Swapping side chains on a minibinder for an ATPase F subunit

The target is the F subunit of a vacuolar H+-transporting two-sector ATPase from Gammaproteobacteria.

Target sequence: MSIPHYIGDADTAAALRLAGVQVYVPGEDEDAEALFQQRLAETDFLLLGTAFARRLPPQTLKAALQAGQPLVAVIPDVLGREDFIGESVRLRRELGWGSTT

Starting minibinder, 93 residues: RERLEIFLRAVEAMKEMAKNLRKQAKKSDDEDAEEFEEAIDELLESVDKVLKVLKRFQKQGGDDDDEEDDMYEIFIEFIRDFIRNILKLVLLR

In silico complex, binder last:
């Protein structure tokens, strides 16, 4: 099983590195699309910071999301924003898991 | 179908991420380690529930393509929420 990779900001990268994720913090002068394609070739599961995802051509990101191989997910801002535990409750309800219904 | 296998692999990867963080907390006597481990255990429980749901869909044979597309969107939201919760636990501790 390949480990997940992450491309984005340093603070998020540090947190995900503790979780065992291979992390990359690109410089402003790095080619975002080239880095993205390179990481896609090296993992089954690629996470993107929101700021980094905005640097990609929209068609490039959309194509990767539609392909689903490898799986790509864009991580929203985490600090000072919203209570995400409540959002997980909504997902649980829509899938019917977490209760016997 | 091939999408369900990819989702299952991603959920397994998220389970490993949570286990790695739990290992880090056990090695540390940080003031937040016990609360951190409890929150991680809650995330692991959520991951196991998602695994059960995905396996049920795989077992049903998926005779509705529209249902599979809806499941994809819901699963992506779960991934985002899972990662967001991990980041809150690590960055805000």
């Amino acid at each position: 099983m390949s480990i997940p990779h992450y491309i984005g900001d340093a603070d998020t990268a540090a947190a995900l590195r503790l979780a065992g994720v291979q992390v990359y913090v690109p410089g402003e002068d790095e080619d975002a699309e080239a880095l993205f394609q390179q990481r896609l070739a090296e993992t089954d599961f690629l996470l993107l910071g929101t700021a980094f995802a905005r640097r990609l051509p929209p068609q490039t990101l959309k194509a990767a999301l539609q392909a689903g191989q490898p799986l790509v997910a864009v991580i929203p801002d985490v600090l000072g924003r919203e209570d995400f535990i409540g959002e997980s409750v909504r997902l649980r309800r829509e899938l019917g898991w977490g209760s016997t219904t | 179908r091939e999408r369900l296998e990819i989702f299952l692999r991603a959920v397994e990867a998220m389970k490993e991420m949570a286990k790695n963080l739990r290992k880090q907390a056990k090695k540390s006597d940080d003031e937040d380690a016990e609360e951190f481990e409890e929150a991680i255990d809650e995330l692991l429980e959520s991951v196991d529930k998602v695994l059960k749901v995905l396996k049920r869909f795989q077992k049903q044979g998926g005779d509705d393509d529209d249902e599979e597309d809806d499941m994809y969107e819901i699963f992506i939201e779960f991934i985002r929420d899972f990662i967001r919760n991990i980041l809150k636990l690590v960055l805000l501790r």

Nothing here rests on measurement; every structure and every effect is a prediction.

What happens when the starting binder takes M14A, L21K, S46F and V53I together? The set is predicted to be severely damaging. Beforehand, M14 in binder helix 1 rests against target F45, and L21 against target L18 and A19. In helix 2, V53 meets target W97, while S46 has no regular partner. The variant cannot be placed reliably, so its contacts are unknown. Shrinking M14 and putting a charge at greasy position 21 are both plausible causes. The starting design remains the running best.

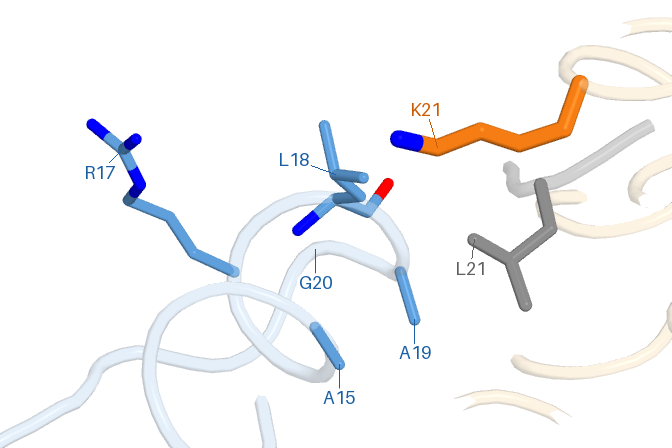
L21K laid onto the earlier pose near target L18 and A19, with the old side chain gray, the new one orange and target residues blue. Only one of the repeated predictions is pictured each time, with dashes for its possible hydrogen bonds; some don't hold up in repeat predictions, and the text doesn't count them.

How does I76Q in helix 3 fare? By the model, it makes the design more likely to bind. The isoleucine only grazes target L71 and V72, whereas glutamine hydrogen bonds to the backbone of V72. An amide suits the exposed backbone of a strand, and the gain seems to outweigh the loss of a hydrogen bond from binder R80 to the backbone of target V74. I76Q joins the running best.

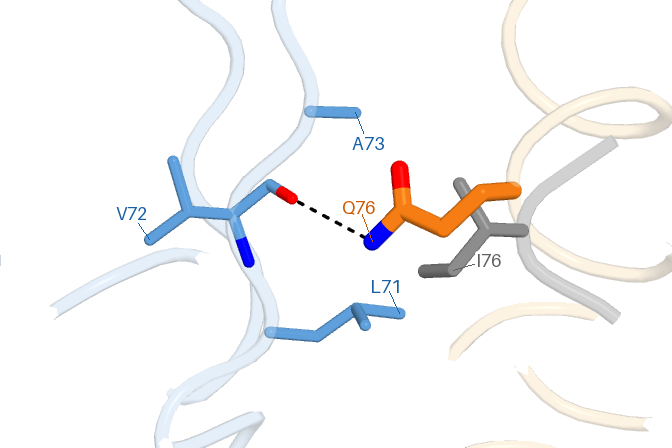
I76Q beside target L71, V72 and A73.

What about adding A13M and E77D? The pair is predicted to be neutral. In helix 1, A13 reaches only target P4, and methionine extends that reach to I3 and F45. In helix 3, D77 meets target L91, where E77 has no lasting contact. However, the salt bridge between binder R9 and target D44 disappears, so gains and losses may cancel. Neither swap is kept from this step.

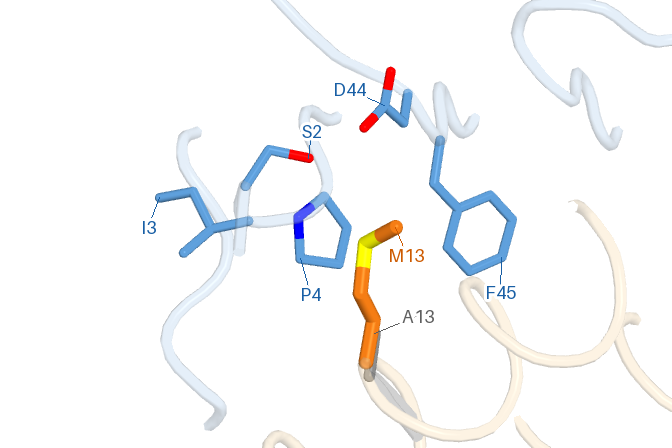
A13M among target I3, P4, D44 and F45.

And if A13M comes with E2M? This combination is predicted to be beneficial. M13 again spreads across target I3, P4 and F45, this time without costing the R9 salt bridge. Binder E2 brushes target Q69, and M2 has no settled partner. Broader hydrophobic coverage by M13 is an appealing explanation, though the step does not separate the swaps. Both enter the running best.

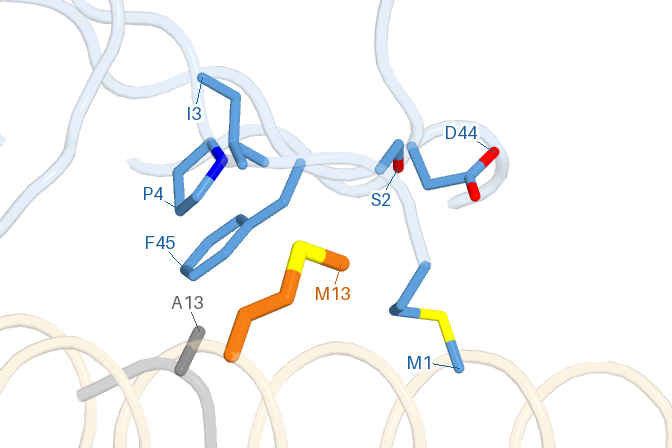
A13M with target M1, I3, P4 and F45.

Do Q60M and L91F make a difference? The design is about as likely to bind as before, by the model. Position 60 in helix 2 stays out of contact. Near the end of helix 3, F91 retains the leucine's partners, target A15 and L79, and adds D11. Helix 1 gains some contact too, but binder V50 and V53 leave target W97, and binder L92 leaves target L79. It looks like an even trade, and the pair is dropped.

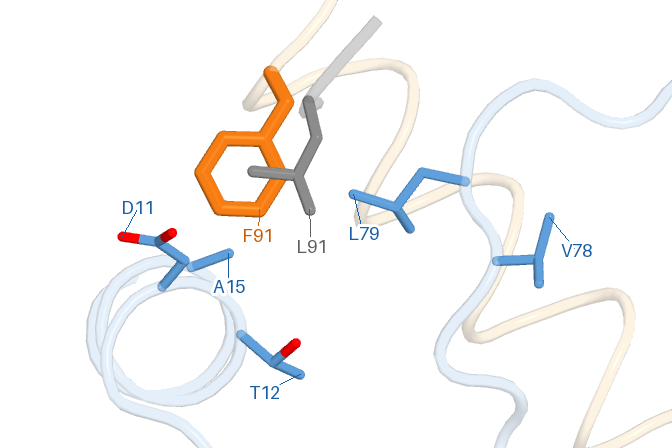
L91F near target D11, A15 and L79.

What does F36L do alone? It is predicted to be tolerated, with no real gain. Neither side chain at this helix 2 position engages the target, which probably explains the indifference, although binder L92 does lose touch with target L79. The running best is unchanged.

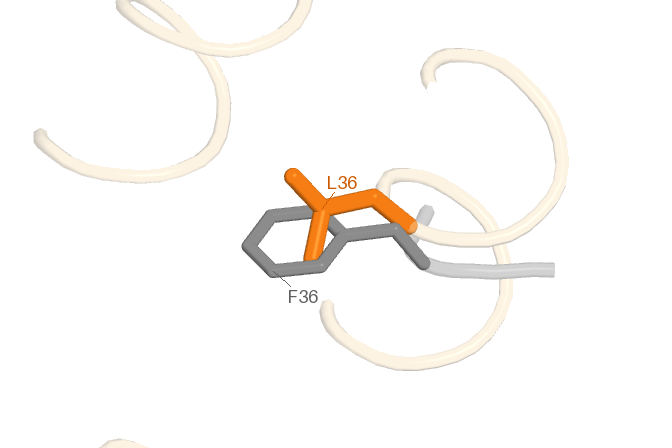
F36L, with no target residue close enough to be drawn.

How does L91F do alongside N85R? The predicted effect is neutral. N85 in helix 3 lies against target F84, a contact the arginine gives up. F91 keeps target A15, trading L79 for D11 and V78. Elsewhere, binder M17 gains target P4, while binder I79 and L92 lose target L71 and L79, respectively. The larger ring at 91 has brought no net benefit in either pairing, and these swaps are set aside.

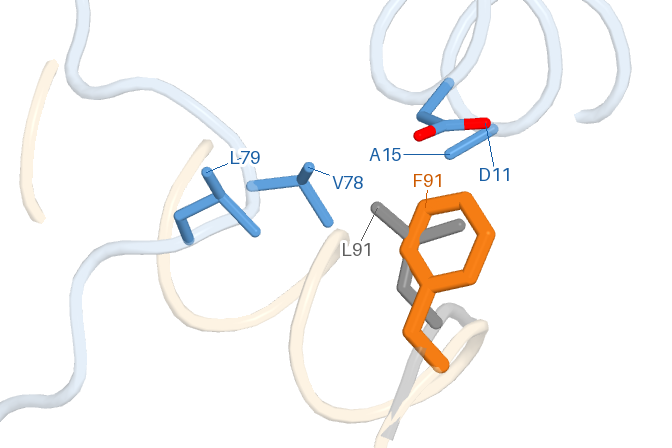
L91F beside target D11, A15, V78 and L79.

What comes of combining F36L, F75V, R84V and N85R? Together they are predicted to be advantageous. In helix 3, R84 touches target P76, while V84 touches both P76 and V78, and binder L87 also gains V78. A compact, nonpolar side chain plausibly suits this greasy patch. Meanwhile, V75 only skims target L71, where F75 sits snugly, R85 lets go of target F84, and binder V53 leaves target W97. L36 remains out of contact, and binder M17 gains target P4. No single swap can take the credit, and all four pass into the running best.

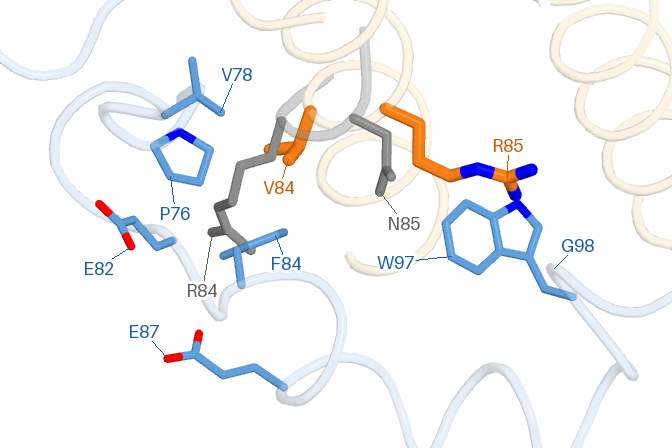
R84V and N85R near target P76, V78 and F84.

Where do E16D, K49R, Q76G and I79T lead? The model makes this design far less likely to bind. Glycine removes the hydrogen bond from Q76 to target V72 and tends to loosen a helix. I79 sits against target F45, L71 and A73, and the smaller, more polar threonine loses L71. Binder I83 also parts from target L16. Since binder positions 16 and 49 hardly engage the target to begin with, the helix 3 swaps are the likelier causes. None is kept.

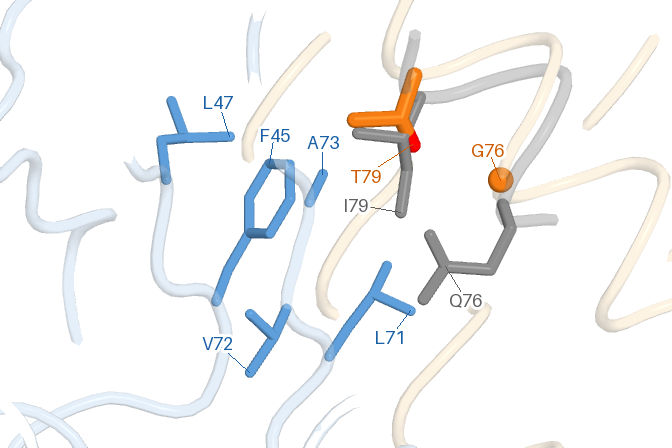
I79T and Q76G facing target F45, L71, V72 and A73.

What is the effect of Y72R? It is predicted to be deleterious. Y72 in helix 3 hydrogen bonds to the backbone of target L65 and leans on L71. Arginine bonds to the backbones of target L65 and Q66, but lies along Q66 instead of L71. Binder Q76 picks up target L65 and L71, while binder M17 loses target P4. Extra hydrogen bonds apparently do not replace an aromatic ring against leucine, so the running best keeps Y72.

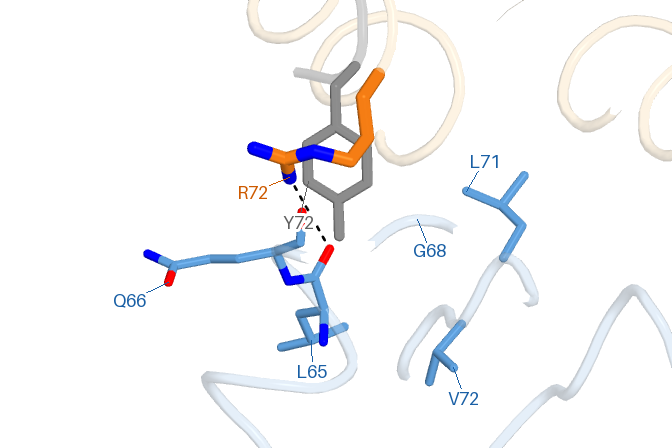
Y72R beside target L65, Q66 and L71.

How about Y72E, E77M, F78E and L92Q? The prediction is strongly deleterious. E72 loses the tyrosine's hold on target L65 and L71, and Q92 loses the leucine's on target V78 and L79. Position 78 exchanges contact with target W97 for a salt bridge to target R92, and M77 adds target S88 to L91. Binder Q76 also loses its backbone hydrogen bond, and M14 leaves target F45. Making several hydrophobic contact residues polar probably costs more than a salt bridge repays. The set is discarded.

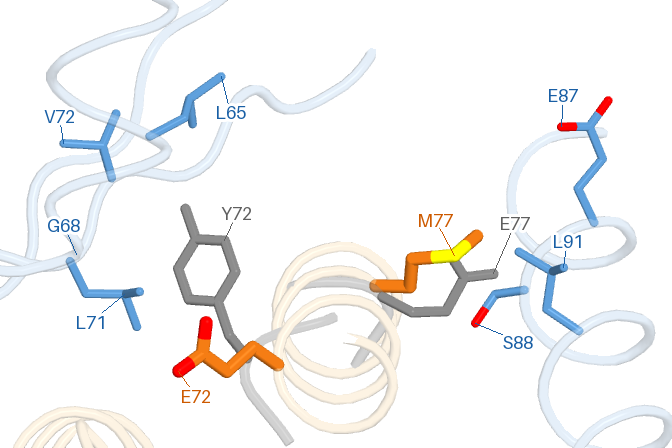
E77M and Y72E with target L65, L71, S88 and L91.

Does E77D matter on its own? The swap is predicted to be neutral. In the current running best, E77 reaches target L91, and the shorter aspartate does not. Binder L92 also slips off target L79. Neither contact seems decisive, and E77 stays.

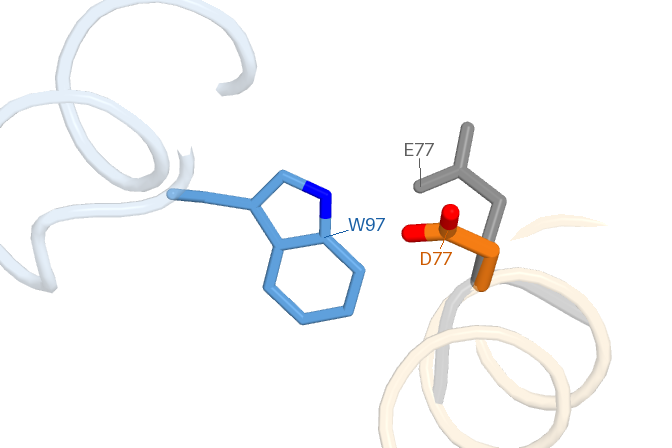
E77D near target W97, with the old binder laid onto the new pose.

What follows from K49R, F82L, L87I and K88Y? The result is much less likely to bind, by the model. In the running best, L87 nestles among target T12, L16 and V78. Binder K49 and K88 make only glancing contacts, and F82 makes no consistent one. The variant has no trustworthy placement to compare. Isoleucine's branching might fit poorly at 87, or losing F82 might disturb the binder's own fold, but both are guesses. The running best stands.

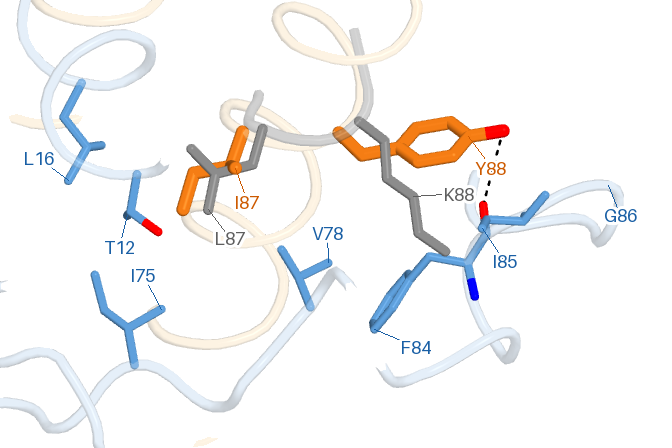
L87I and K88Y near target T12, L16, V78 and F84.

What if Y72R is paired with E73D? The two are predicted to be highly damaging. R72 again abandons target L71 for Q66, and now bonds only to the Q66 backbone, while binder Q76 bonds to target L65. D73 loses the glutamate's faint contact with target R90, and binder M17 and L92 lose target P4 and L79. The drop exceeds that of Y72R alone, suggesting that the shorter acid adds a cost in this setting. Neither swap is adopted.

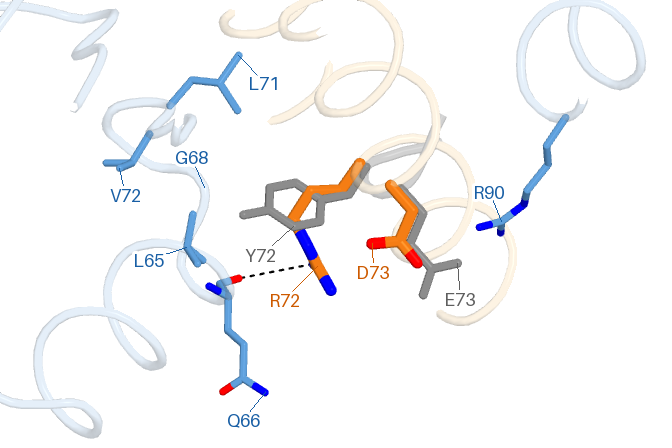
Y72R and E73D with target L65, Q66, L71 and R90.

How do the hydrophobic swaps F78I and V90L turn out? They leave the design less likely to bind, by the model. Binder position 78 still meets target W97, position 90 still meets target A15, and binder R9 adds contact with target D44. The contacts do not explain the decline, and the running best retains F78 and V90.

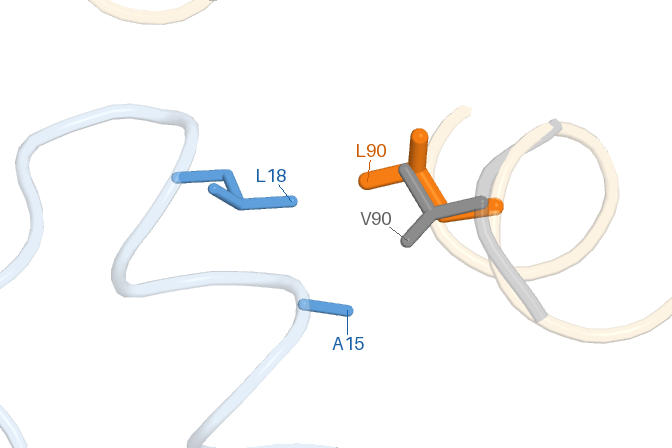
V90L next to target A15 and L18.

What does R80T change? It is predicted to be tolerated, without being an improvement. R80 in helix 3 now only grazes target V74, and threonine settles against target P76 instead. A long, positive side chain seems unnecessary here, but the swap is not carried forward.

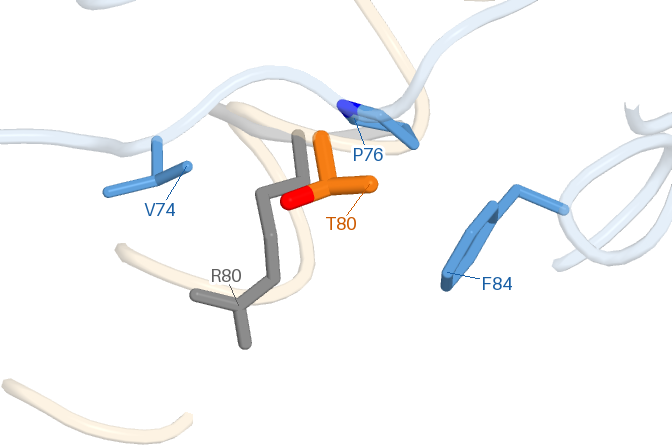
R80T near target V74, P76 and F84.

And R9W, in helix 1? This swap is predicted to be very damaging. Tryptophan touches target M1, S2, D44 and F45, but cannot reproduce the arginine's salt bridge with D44. Binder M13 loses target M1, M17 loses target P4, and L92 loses target L79. The likely lesson is that a matched charge is worth more here than a broad ring, which may also displace its neighbors. R9 stays.

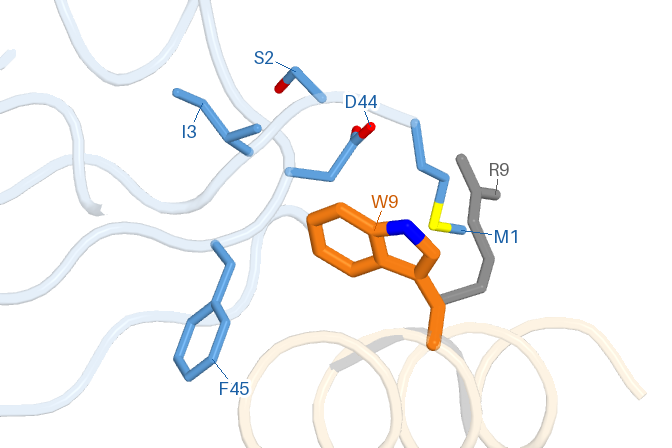
R9W beside target M1, S2, D44 and F45, with the old binder laid onto the new pose.

How does the design respond to A10Q and E45L? By the model, it becomes far less likely to bind. Little A10 fits against target F45, whereas glutamine lies against target L71. The R9 salt bridge breaks, and binder L21 and I79 lose target A19 and A73. Binder position 45, in helix 2, has no steady partner either way, so crowding at position 10 is the more natural reading, though it is not tested alone. Both swaps are rejected.

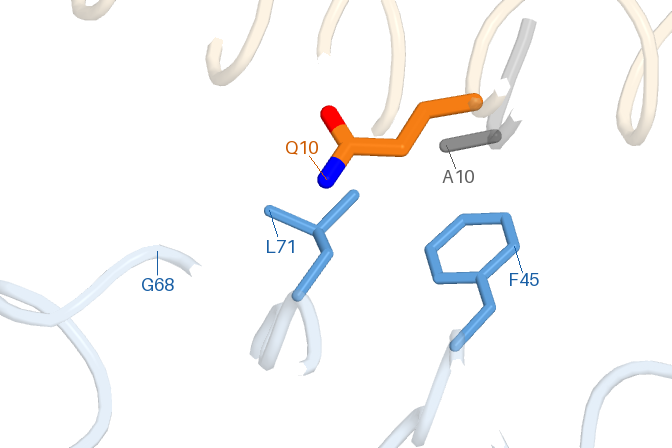
A10Q with target F45, G68 and L71.

What do R3L, K49T, F78M and L92W bring? The combination is predicted to be sharply deleterious. M78 gives up the phenylalanine's contact with target W97 and merely brushes target L91. W92 fails to hold the leucine's place on target V78 and L79. Binder positions 3 and 49 have little or no contact before or after, while binder M14 and I79 lose target F45 and L71. A poorer fit at 78 and 92 may unsettle the wider interface. The set is not kept.

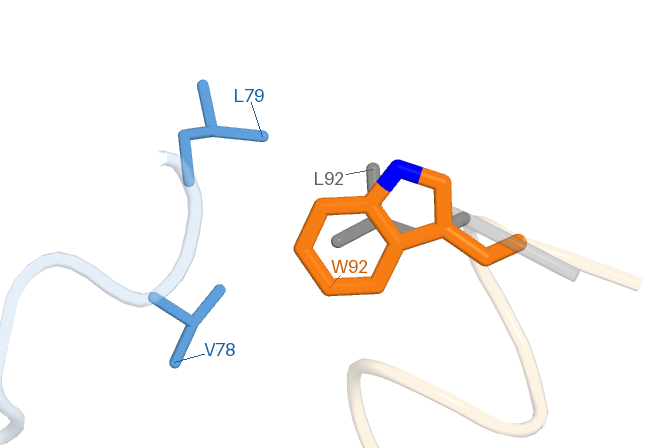
L92W beside target V78 and L79.

The best design overall therefore carries E2M, A13M, F36L, F75V, I76Q, R84V and N85R. By the model, it is far more likely to bind than the starting design, and its interface is predicted with moderate confidence.

Final sequence: RMRLEIFLRAVEMMKEMAKNLRKQAKKSDDEDAEELEEAIDELLESVDKVLKVLKRFQKQGGDDDDEEDDMYEIVQEFIRDFIVRILKLVLLR

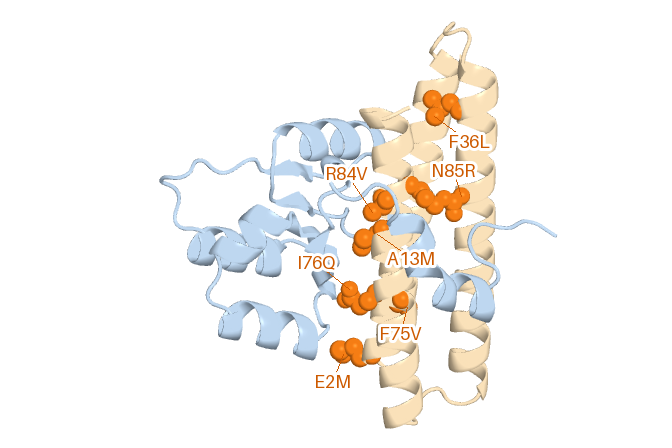
The whole final complex, with the target pale blue, the binder pale orange and side chains that differ from the start as orange spheres.

The predictions favor a mostly hydrophobic face built from binder helices 1 and 3. On helix 1, that means a small A10 against target F45, methionines at 13, 14 and 17 covering the area around target P4 and F45, and L21 on target L18 and A19. On helix 3, it means aliphatic side chains: I79 and I83 over the target's strands, and V84, L87 and L92 around target V78. Aromatic rings are favored at 72, against target L71, and apparently at 78, against target W97.

A few polar contacts complete that face. Binder R9 pairs with target D44, while binder N20, Y72 and Q76 hydrogen bond to the target backbone at A19, L65 and V72. Single swaps support the choices at 9, 72 and 76, and show some latitude at 36, 77 and 80. The rest is inferred from modelled contacts and grouped swaps. The predictions argue against trading the R9 salt bridge for bulk or the Y72 ring for a charge and, more tentatively, against enlarging A10, stripping the side chain from 76, or making binder positions 21, 78, 79 and 92 polar.